Nanobody designs against a TfoX N-terminal domain-containing protein

The nanobody covers a mostly helical surface of its target, a TfoX N-terminal domain-containing protein from Actinomycetes (the sequence may be a single domain of it). Hydrophobic side chains lie there among charged and polar ones, with a short stretch of loop alongside. Every structure and outcome described here is a computational prediction, and none is a measurement.

Target sequence: MTAPDSDARALLASRIRALLTTQPNVRERTMFGGVSFMVDERMAVAAGRDGDLLVRTNPDDYQAHLERGAVQAEMGNNRPMGRGWLKVPAAALASESELGFWLEIGLQSGSLRD

Starting nanobody: QVQLVETGGGLVQAGGSLRLSCAASGRISRFRYMAWFRQAPGTEREFVALIFLNGITIYADSVKGRFVISRDNDKNMAYLQMNSLKSEDTAIYYCGASEELRGPLLVRPEGYDYWGQGTQVTVSS

Residues are numbered sequentially along each chain, without an antibody numbering scheme. Mutations are always in the binder. Each design is built on the reference, meaning the best design so far, and is compared with it.

The starting nanobody is the first reference. In its CDR1, R32 forms a salt bridge with target E104 and a hydrogen bond to target Q108. Its CDR2 contributes F52, N54, I56 and I58, which together meet target L20, Q23 and the helical stretch from E96 to E104. In its CDR3, L101 and P104 lie against target F101 and make backbone hydrogen bonds to target R68 and S97, respectively.

1. F52→H, in CDR2, is disfavored by the calculation. In the reference, the phenyl ring rests on target G100, F101 and E104, where the glycine leaves room for a flat group to lie close to the helix. Histidine is also flat, but it is smaller and more polar, and probably covers this patch less well. The variant has no reliable placement on the target, so its own contacts cannot be read.

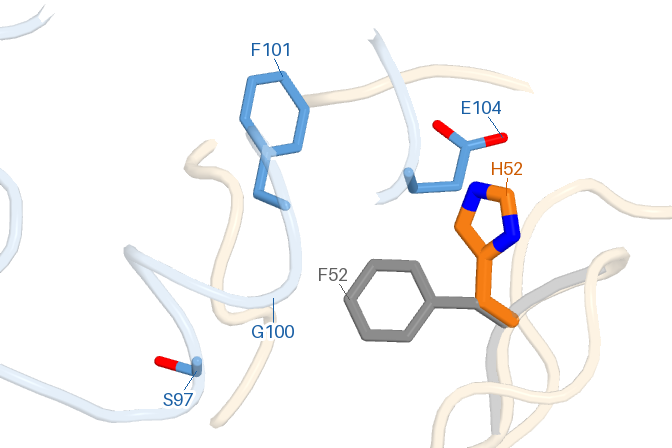
F52→H laid onto the reference pose near target G100, F101 and E104, with the old side chain in gray, the new one in orange and target residues in blue. Throughout, dashed lines are the polar contacts of just the one model drawn; only those that persist from model to model count as bonds in the text.

2. G103→L, in CDR3, gives a predicted loss. The glycine only grazes target R68 and F101, and with leucine the complex is no longer modelled with any certainty. A bulky side chain might seem a way to fill the gap, but leucine may be the wrong shape for it or may change how the loop bends. Glycine stays.

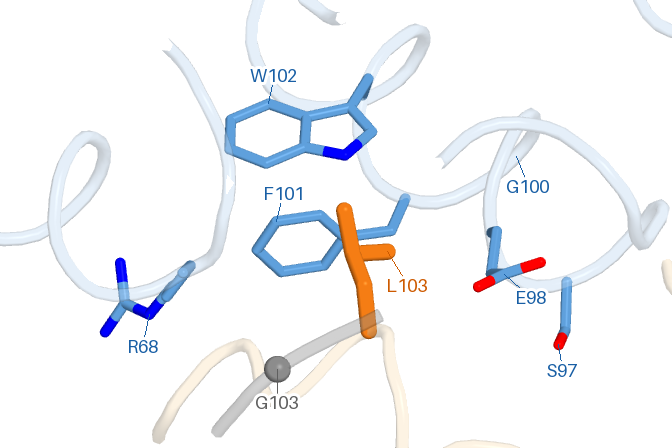
G103→L superimposed on the reference pose, with target R68, E98 and F101 among the residues drawn.

3. The calculation disfavors L101→Q, in CDR3. The leucine lies against target F101 and I105 while its backbone hydrogen-bonds to target R68. Glutamine could in principle keep that backbone bond, but it brings a polar amide to a hydrophobic patch. Poorer packing is a likely cause, although the variant's position is too uncertain to confirm it.

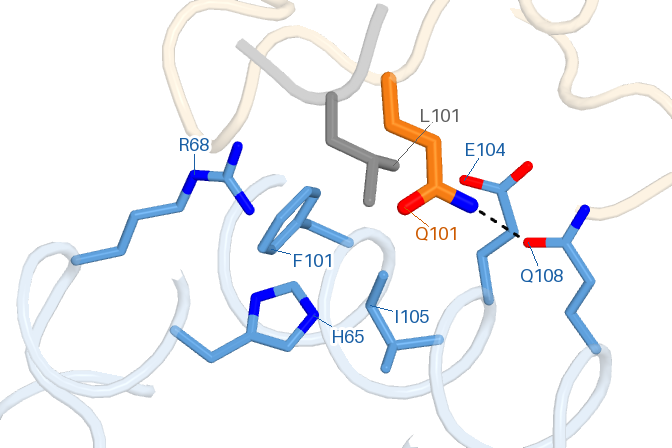
L101→Q beside target R68, F101, E104 and I105.

4. F52→D and L53→P together, both in CDR2, come out as a predicted loss. Binder F52 had covered target G100, F101 and E104, whereas binder L53 only brushed target Q108. No dependable pose emerges. Aspartate removes the ring and puts a negative charge near the target's glutamate, and proline restricts the backbone and removes its NH. Either could do harm, and this design cannot separate them.

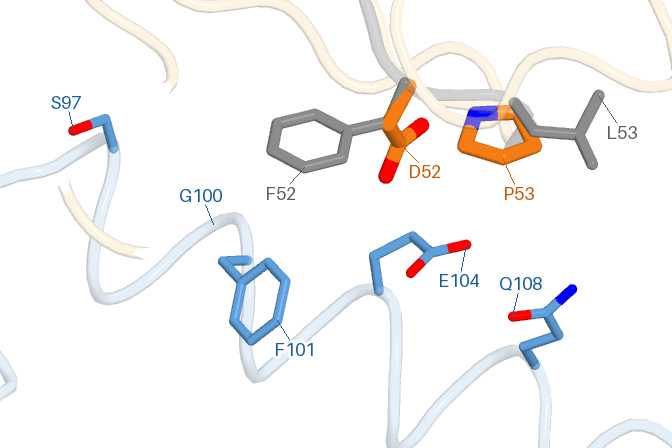
F52→D and L53→P laid onto the reference pose near target G100, F101, E104 and Q108.

5. L106→Y, in CDR3, is disfavored. The leucine sits at the margin of the interface, in faint contact with target S97, and the tyrosine variant finds no well-defined place on the target. So light a contact explains little. The larger ring may crowd the target helix or disturb the binder's own loop.

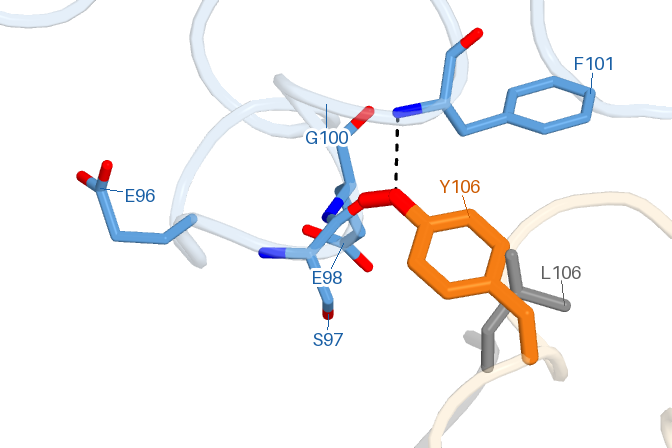
L106→Y with target E96, S97 and F101 nearby.

6. For I56→D, in CDR2, the result is a predicted loss. The isoleucine packs against target L20, a simple pairing of hydrocarbon side chains. Aspartate would have to give up water to sit there, with no compensating charge on the leucine. That cost plausibly explains why the variant cannot be placed reliably.

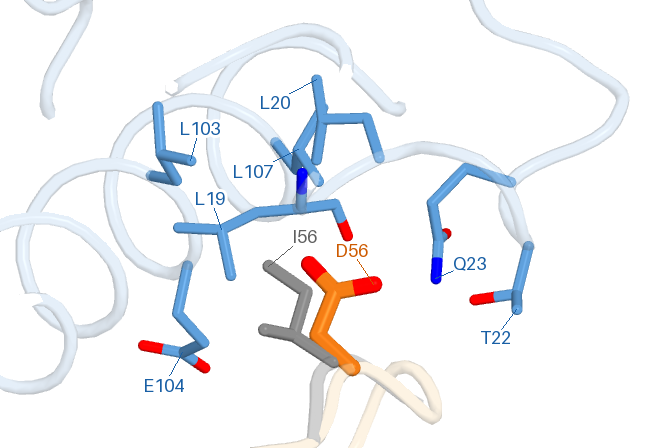
I56→D set onto the reference pose among target L19, L20, L103, E104 and L107.

7. L53→K, in CDR2, is disfavored by the calculation. The leucine has only a glancing contact with target Q108, and the lysine variant yields no trustworthy pose. A positive charge might be expected to suit the neighborhood of target E104, yet no benefit appears, and the contacts do not say why. The starting nanobody remains the reference.

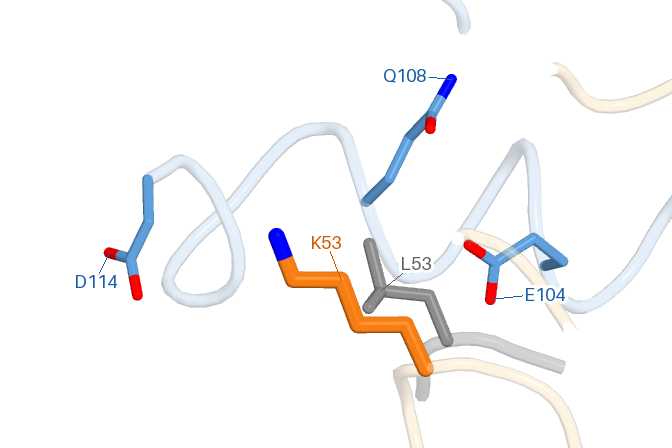
L53→K near target E104, Q108 and D114.

8. T57→P in CDR2, combined with G103→P in CDR3, gives a large predicted gain. Binder position 57 stays peripheral, touching target L19 lightly as before and now grazing target T22 too. Binder P103 packs against target R68 and F101, which the glycine hardly reached. The interface also rearranges elsewhere: the backbones of binder L53 and N54, and the side chain of N54, gain hydrogen bonds to target E104. Meanwhile binder R32 loses its salt bridge to that glutamate, and binder P104 stops packing on target F101.

Proline offers a compact nonpolar ring and limits backbone motion, so it may hold these loops in a shape that fits. That could also explain how it differs from leucine at binder position 103, though this design alone cannot divide the credit between the prolines. Both are carried forward in the new reference.

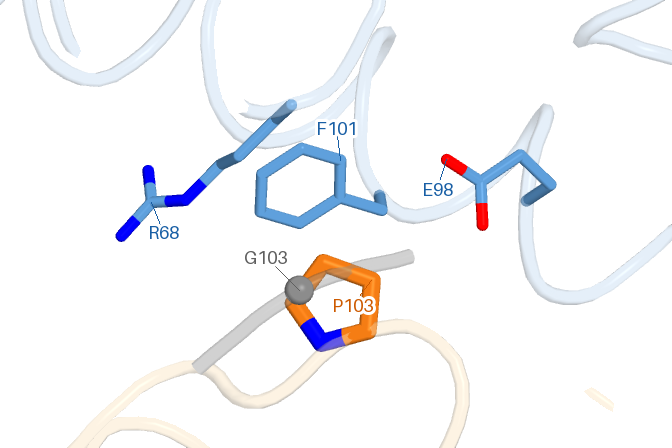
G103→P beside target R68, E98 and F101.

9. L106→Y, now made alongside both prolines, produces a large predicted loss. Here the leucine lightly touches target S97 and F101, and tyrosine again leaves the complex without a settled pose. The same direction in both backgrounds suggests that this margin has little room for a long, rigid ring, although no clash can be identified.

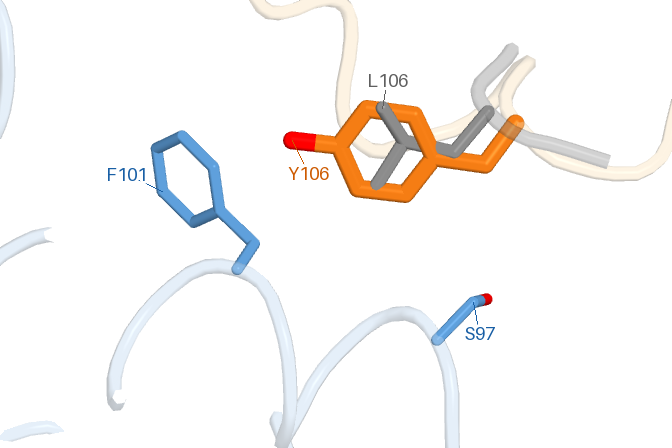
L106→Y next to target S97 and F101.

10. The calculation disfavors Y59→N in CDR2 paired with L106→G in CDR3. Neither residue at binder position 59 has a lasting contact with the target. Glycine at 106 keeps a faint contact with target F101 but no longer reaches S97, while binder L101 gains packing against target E104 and I105. These changes do not account for the outcome. The tyrosine or the leucine may help support the binder's loops, but their effects are not separated, and both are retained.

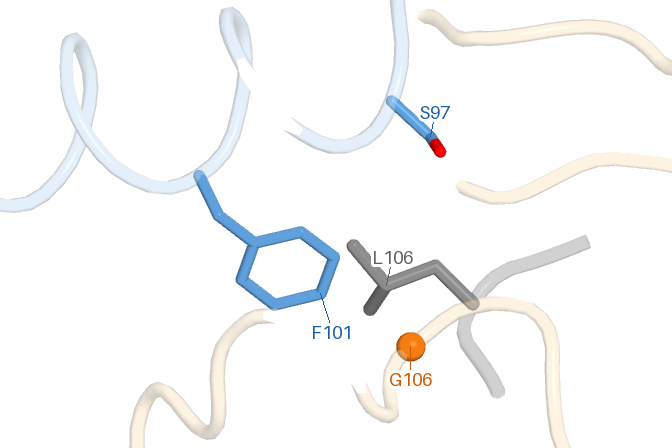
L106→G with target S97 and F101.

11. I58→Y in CDR2 and L101→I in CDR3 together are strongly disfavored. In the reference, binder I58 fits against target L19, E96 and S97, and binder L101 against target F101. The variant has no credible pose. Tyrosine may be too large for the first site, and isoleucine, which branches next to the backbone, may present the wrong shape at the second. Neither mutation can be blamed individually.

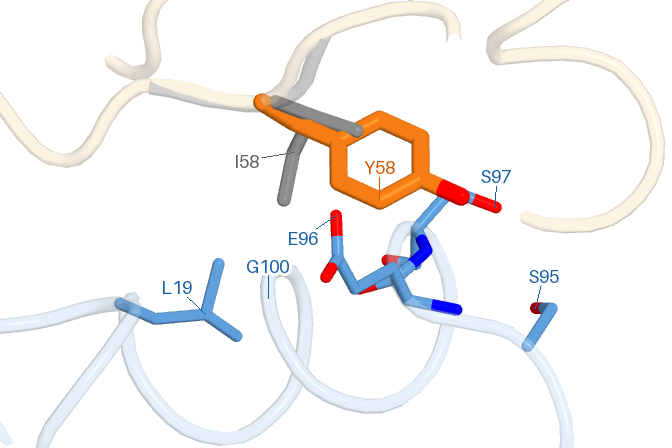
I58→Y laid onto the reference pose near target L19, E96, S97 and G100.

12. L101→Y, in CDR3, brings a large predicted gain. The leucine in the reference packs only against target F101. Tyrosine keeps that contact, extends across target E104 and I105, and hydrogen-bonds to target E104 and Q108. It appears to match a site that is hydrophobic at one end and polar at the other, with the ring covering the first part and the hydroxyl reaching the second. This design becomes the reference.

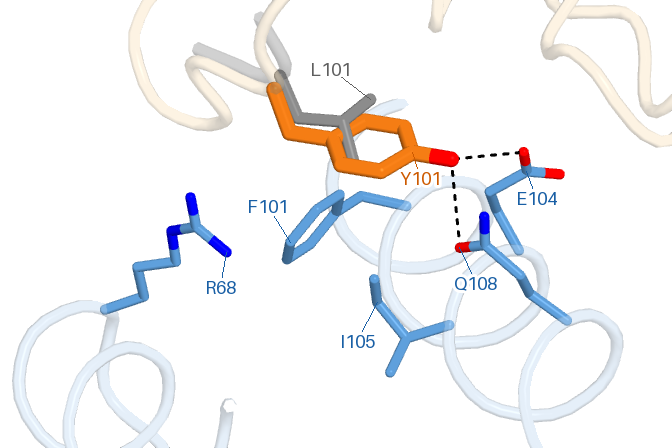
L101→Y among target R68, F101, E104, I105 and Q108.

13. Y101→N is strongly disfavored by the calculation. Asparagine can form hydrogen bonds, but it lacks the ring that covers target F101 and I105 and is probably too short to reach target E104 and Q108 in the same way. Its pose is unresolved. Together with glutamine in design 3, it suggests that a polar group without a broad nonpolar surface is insufficient here.

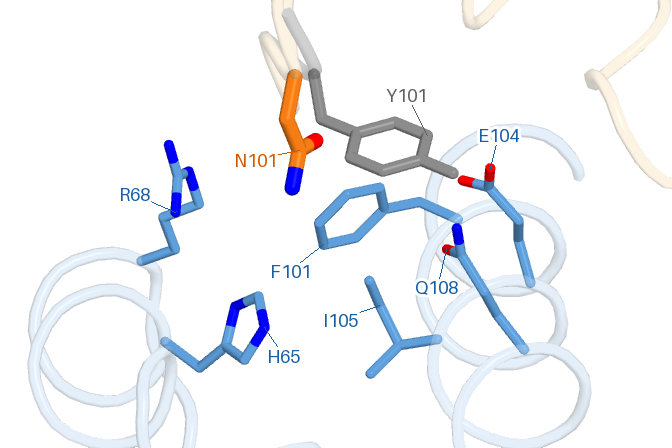
Y101→N near target F101, E104, I105 and Q108.

14. F52→W in CDR2, with Y101→I in CDR3, results in a large predicted loss. Both mutations replace rings that pack against target F101 and E104, and the variant cannot be positioned with confidence. Isoleucine has no hydroxyl for the hydrogen bonds to target E104 and Q108, and tryptophan may overfill the space over target G100. Since they change together, the effect of tryptophan alone remains unknown.

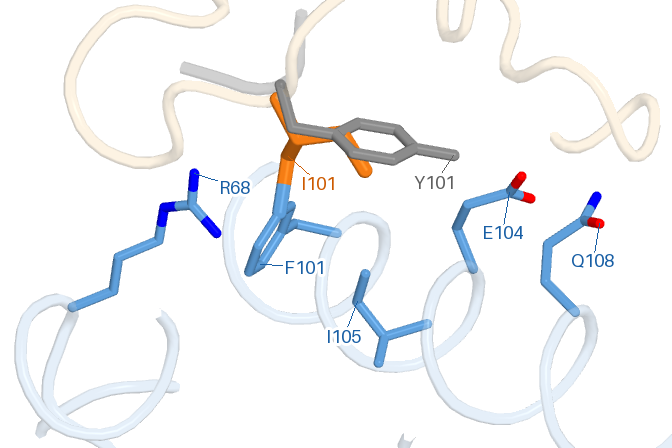
Y101→I beside target F101, E104, I105 and Q108.

15. P103→G, which restores the original CDR3 residue, is a large predicted loss. The ring that lay against target R68 and F101 is gone, and the pose becomes uncertain. Because binder P57 is still present, this design isolates P103 as important in the current background, probably through packing, loop rigidity or both. It does not establish what P57 contributes.

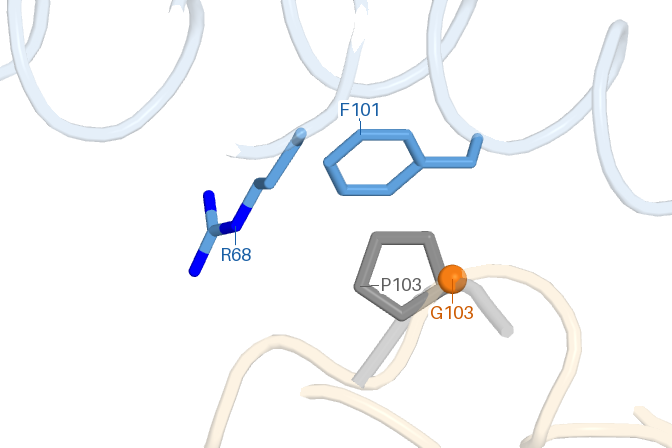
P103→G superimposed on the reference pose beside target R68 and F101.

16. N54→T, in CDR2, is favored by the calculation. Threonine preserves the asparagine's backbone hydrogen bonds to target Q23 and E104, along with its side-chain hydrogen bond and packing against E104. It also adds packing against target L107 and Q108. The hydroxyl seems to take over the amide's polar role, while the methyl group supplies extra nonpolar surface. T54 is carried forward in the new reference.

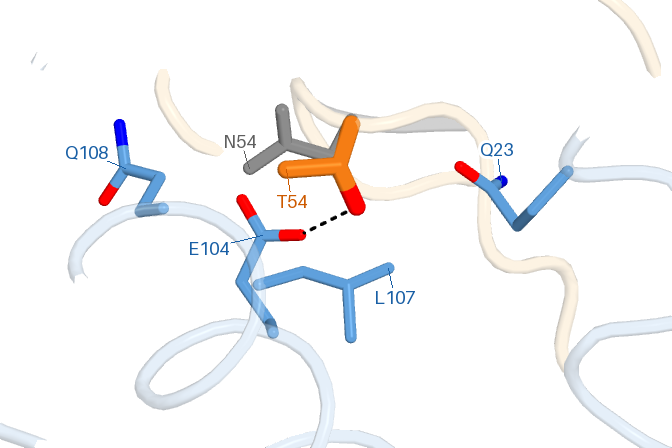
N54→T among target Q23, E104, L107 and Q108.

17. G55→D, in CDR2, leaves the prediction essentially unchanged. The glycine skims target T22 and Q23, and the aspartate variant makes a backbone hydrogen bond to target Q23. The new carboxylate has no evident partner and may simply face solvent. An added hydrogen bond need not mean a net gain, and the reference keeps its glycine.

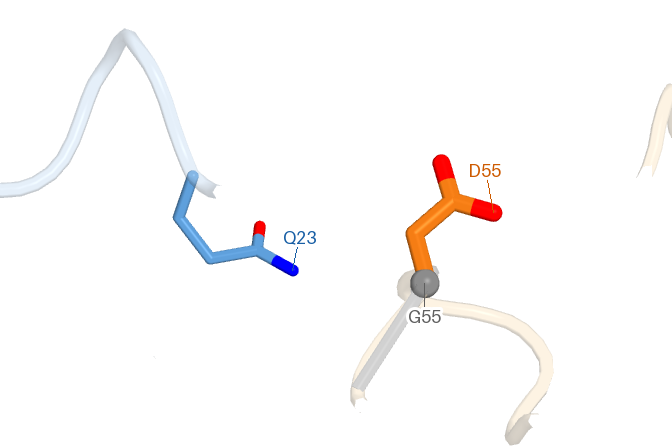
G55→D next to target Q23.

18. The calculation strongly disfavors T54→P, in CDR2. Proline still packs against target E104, but the hydrogen bonds to target Q23 and E104 disappear, as does the packing against target L107 and Q108. Binder Y101 also loses its hydrogen bond to target E104. Proline has neither a backbone NH nor a hydroxyl, so it probably disrupts the polar network that both asparagine and threonine support. Threonine stays.

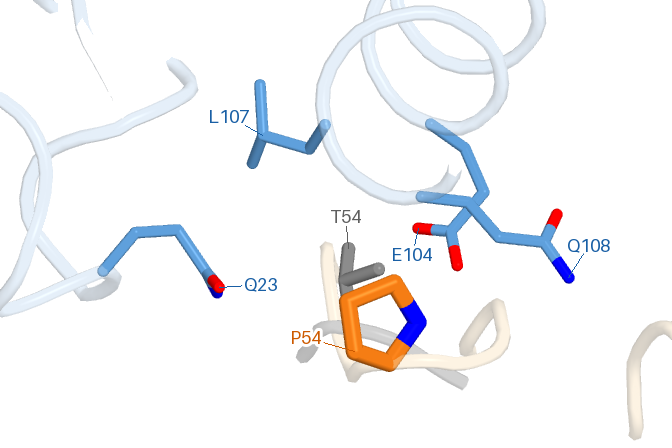
T54→P near target Q23, E104, L107 and Q108.

The best design overall is design 16, which carries N54→T, T57→P, L101→Y and G103→P. It represents a large predicted gain over the starting nanobody, and its interface is modelled with confidence.

Final nanobody: QVQLVETGGGLVQAGGSLRLSCAASGRISRFRYMAWFRQAPGTEREFVALIFLTGIPIYADSVKGRFVISRDNDKNMAYLQMNSLKSEDTAIYYCGASEEYRPPLLVRPEGYDYWGQGTQVTVSS

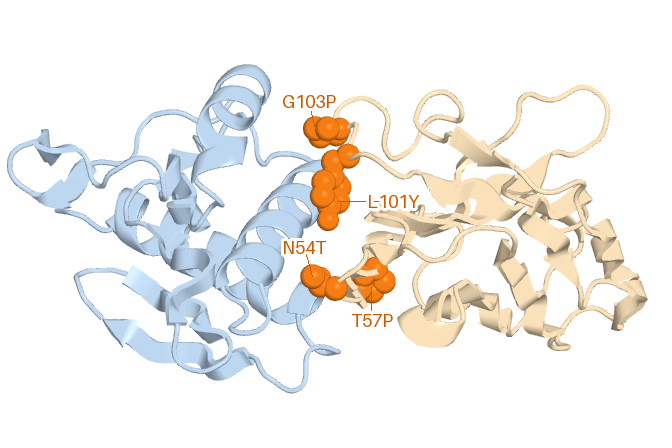
The whole final complex, with the target in pale blue, the binder in pale orange and the side chains that differ from the start as orange spheres.

On this target, the predictions favor a binder that covers the helix face around target F101 and offers hydrogen bonds to target E104. In CDR3, they favor tyrosine at binder position 101, with its ring against target F101 and I105, its hydroxyl toward target E104 and Q108, and its backbone bonded to target R68. They also favor a compact, rigid proline at binder position 103, against target R68 and F101.

In CDR2, the preferred residues are phenylalanine at 52, over target G100 and F101, and threonine at 54, which combines hydrogen bonding with packing on target L107 and Q108. The backbones of binder L53 and T54 engage target E104, and that of T54 also engages target Q23. Aliphatic side chains complete the modelled interface: binder I56 against target L20, L103, E104 and L107, binder I58 against target E96 and S97, and binder L106 against target S97. Binder position 55 tolerates aspartate, and the value of P57 on its own is untested.

The predictions argue against histidine at binder position 52, amide side chains at 101, lysine at 53 and aspartate at 56. They likewise disfavor glycine or leucine at 103, tyrosine at 106, and proline at 54, where the binder appears to need its hydrogen-bond donors.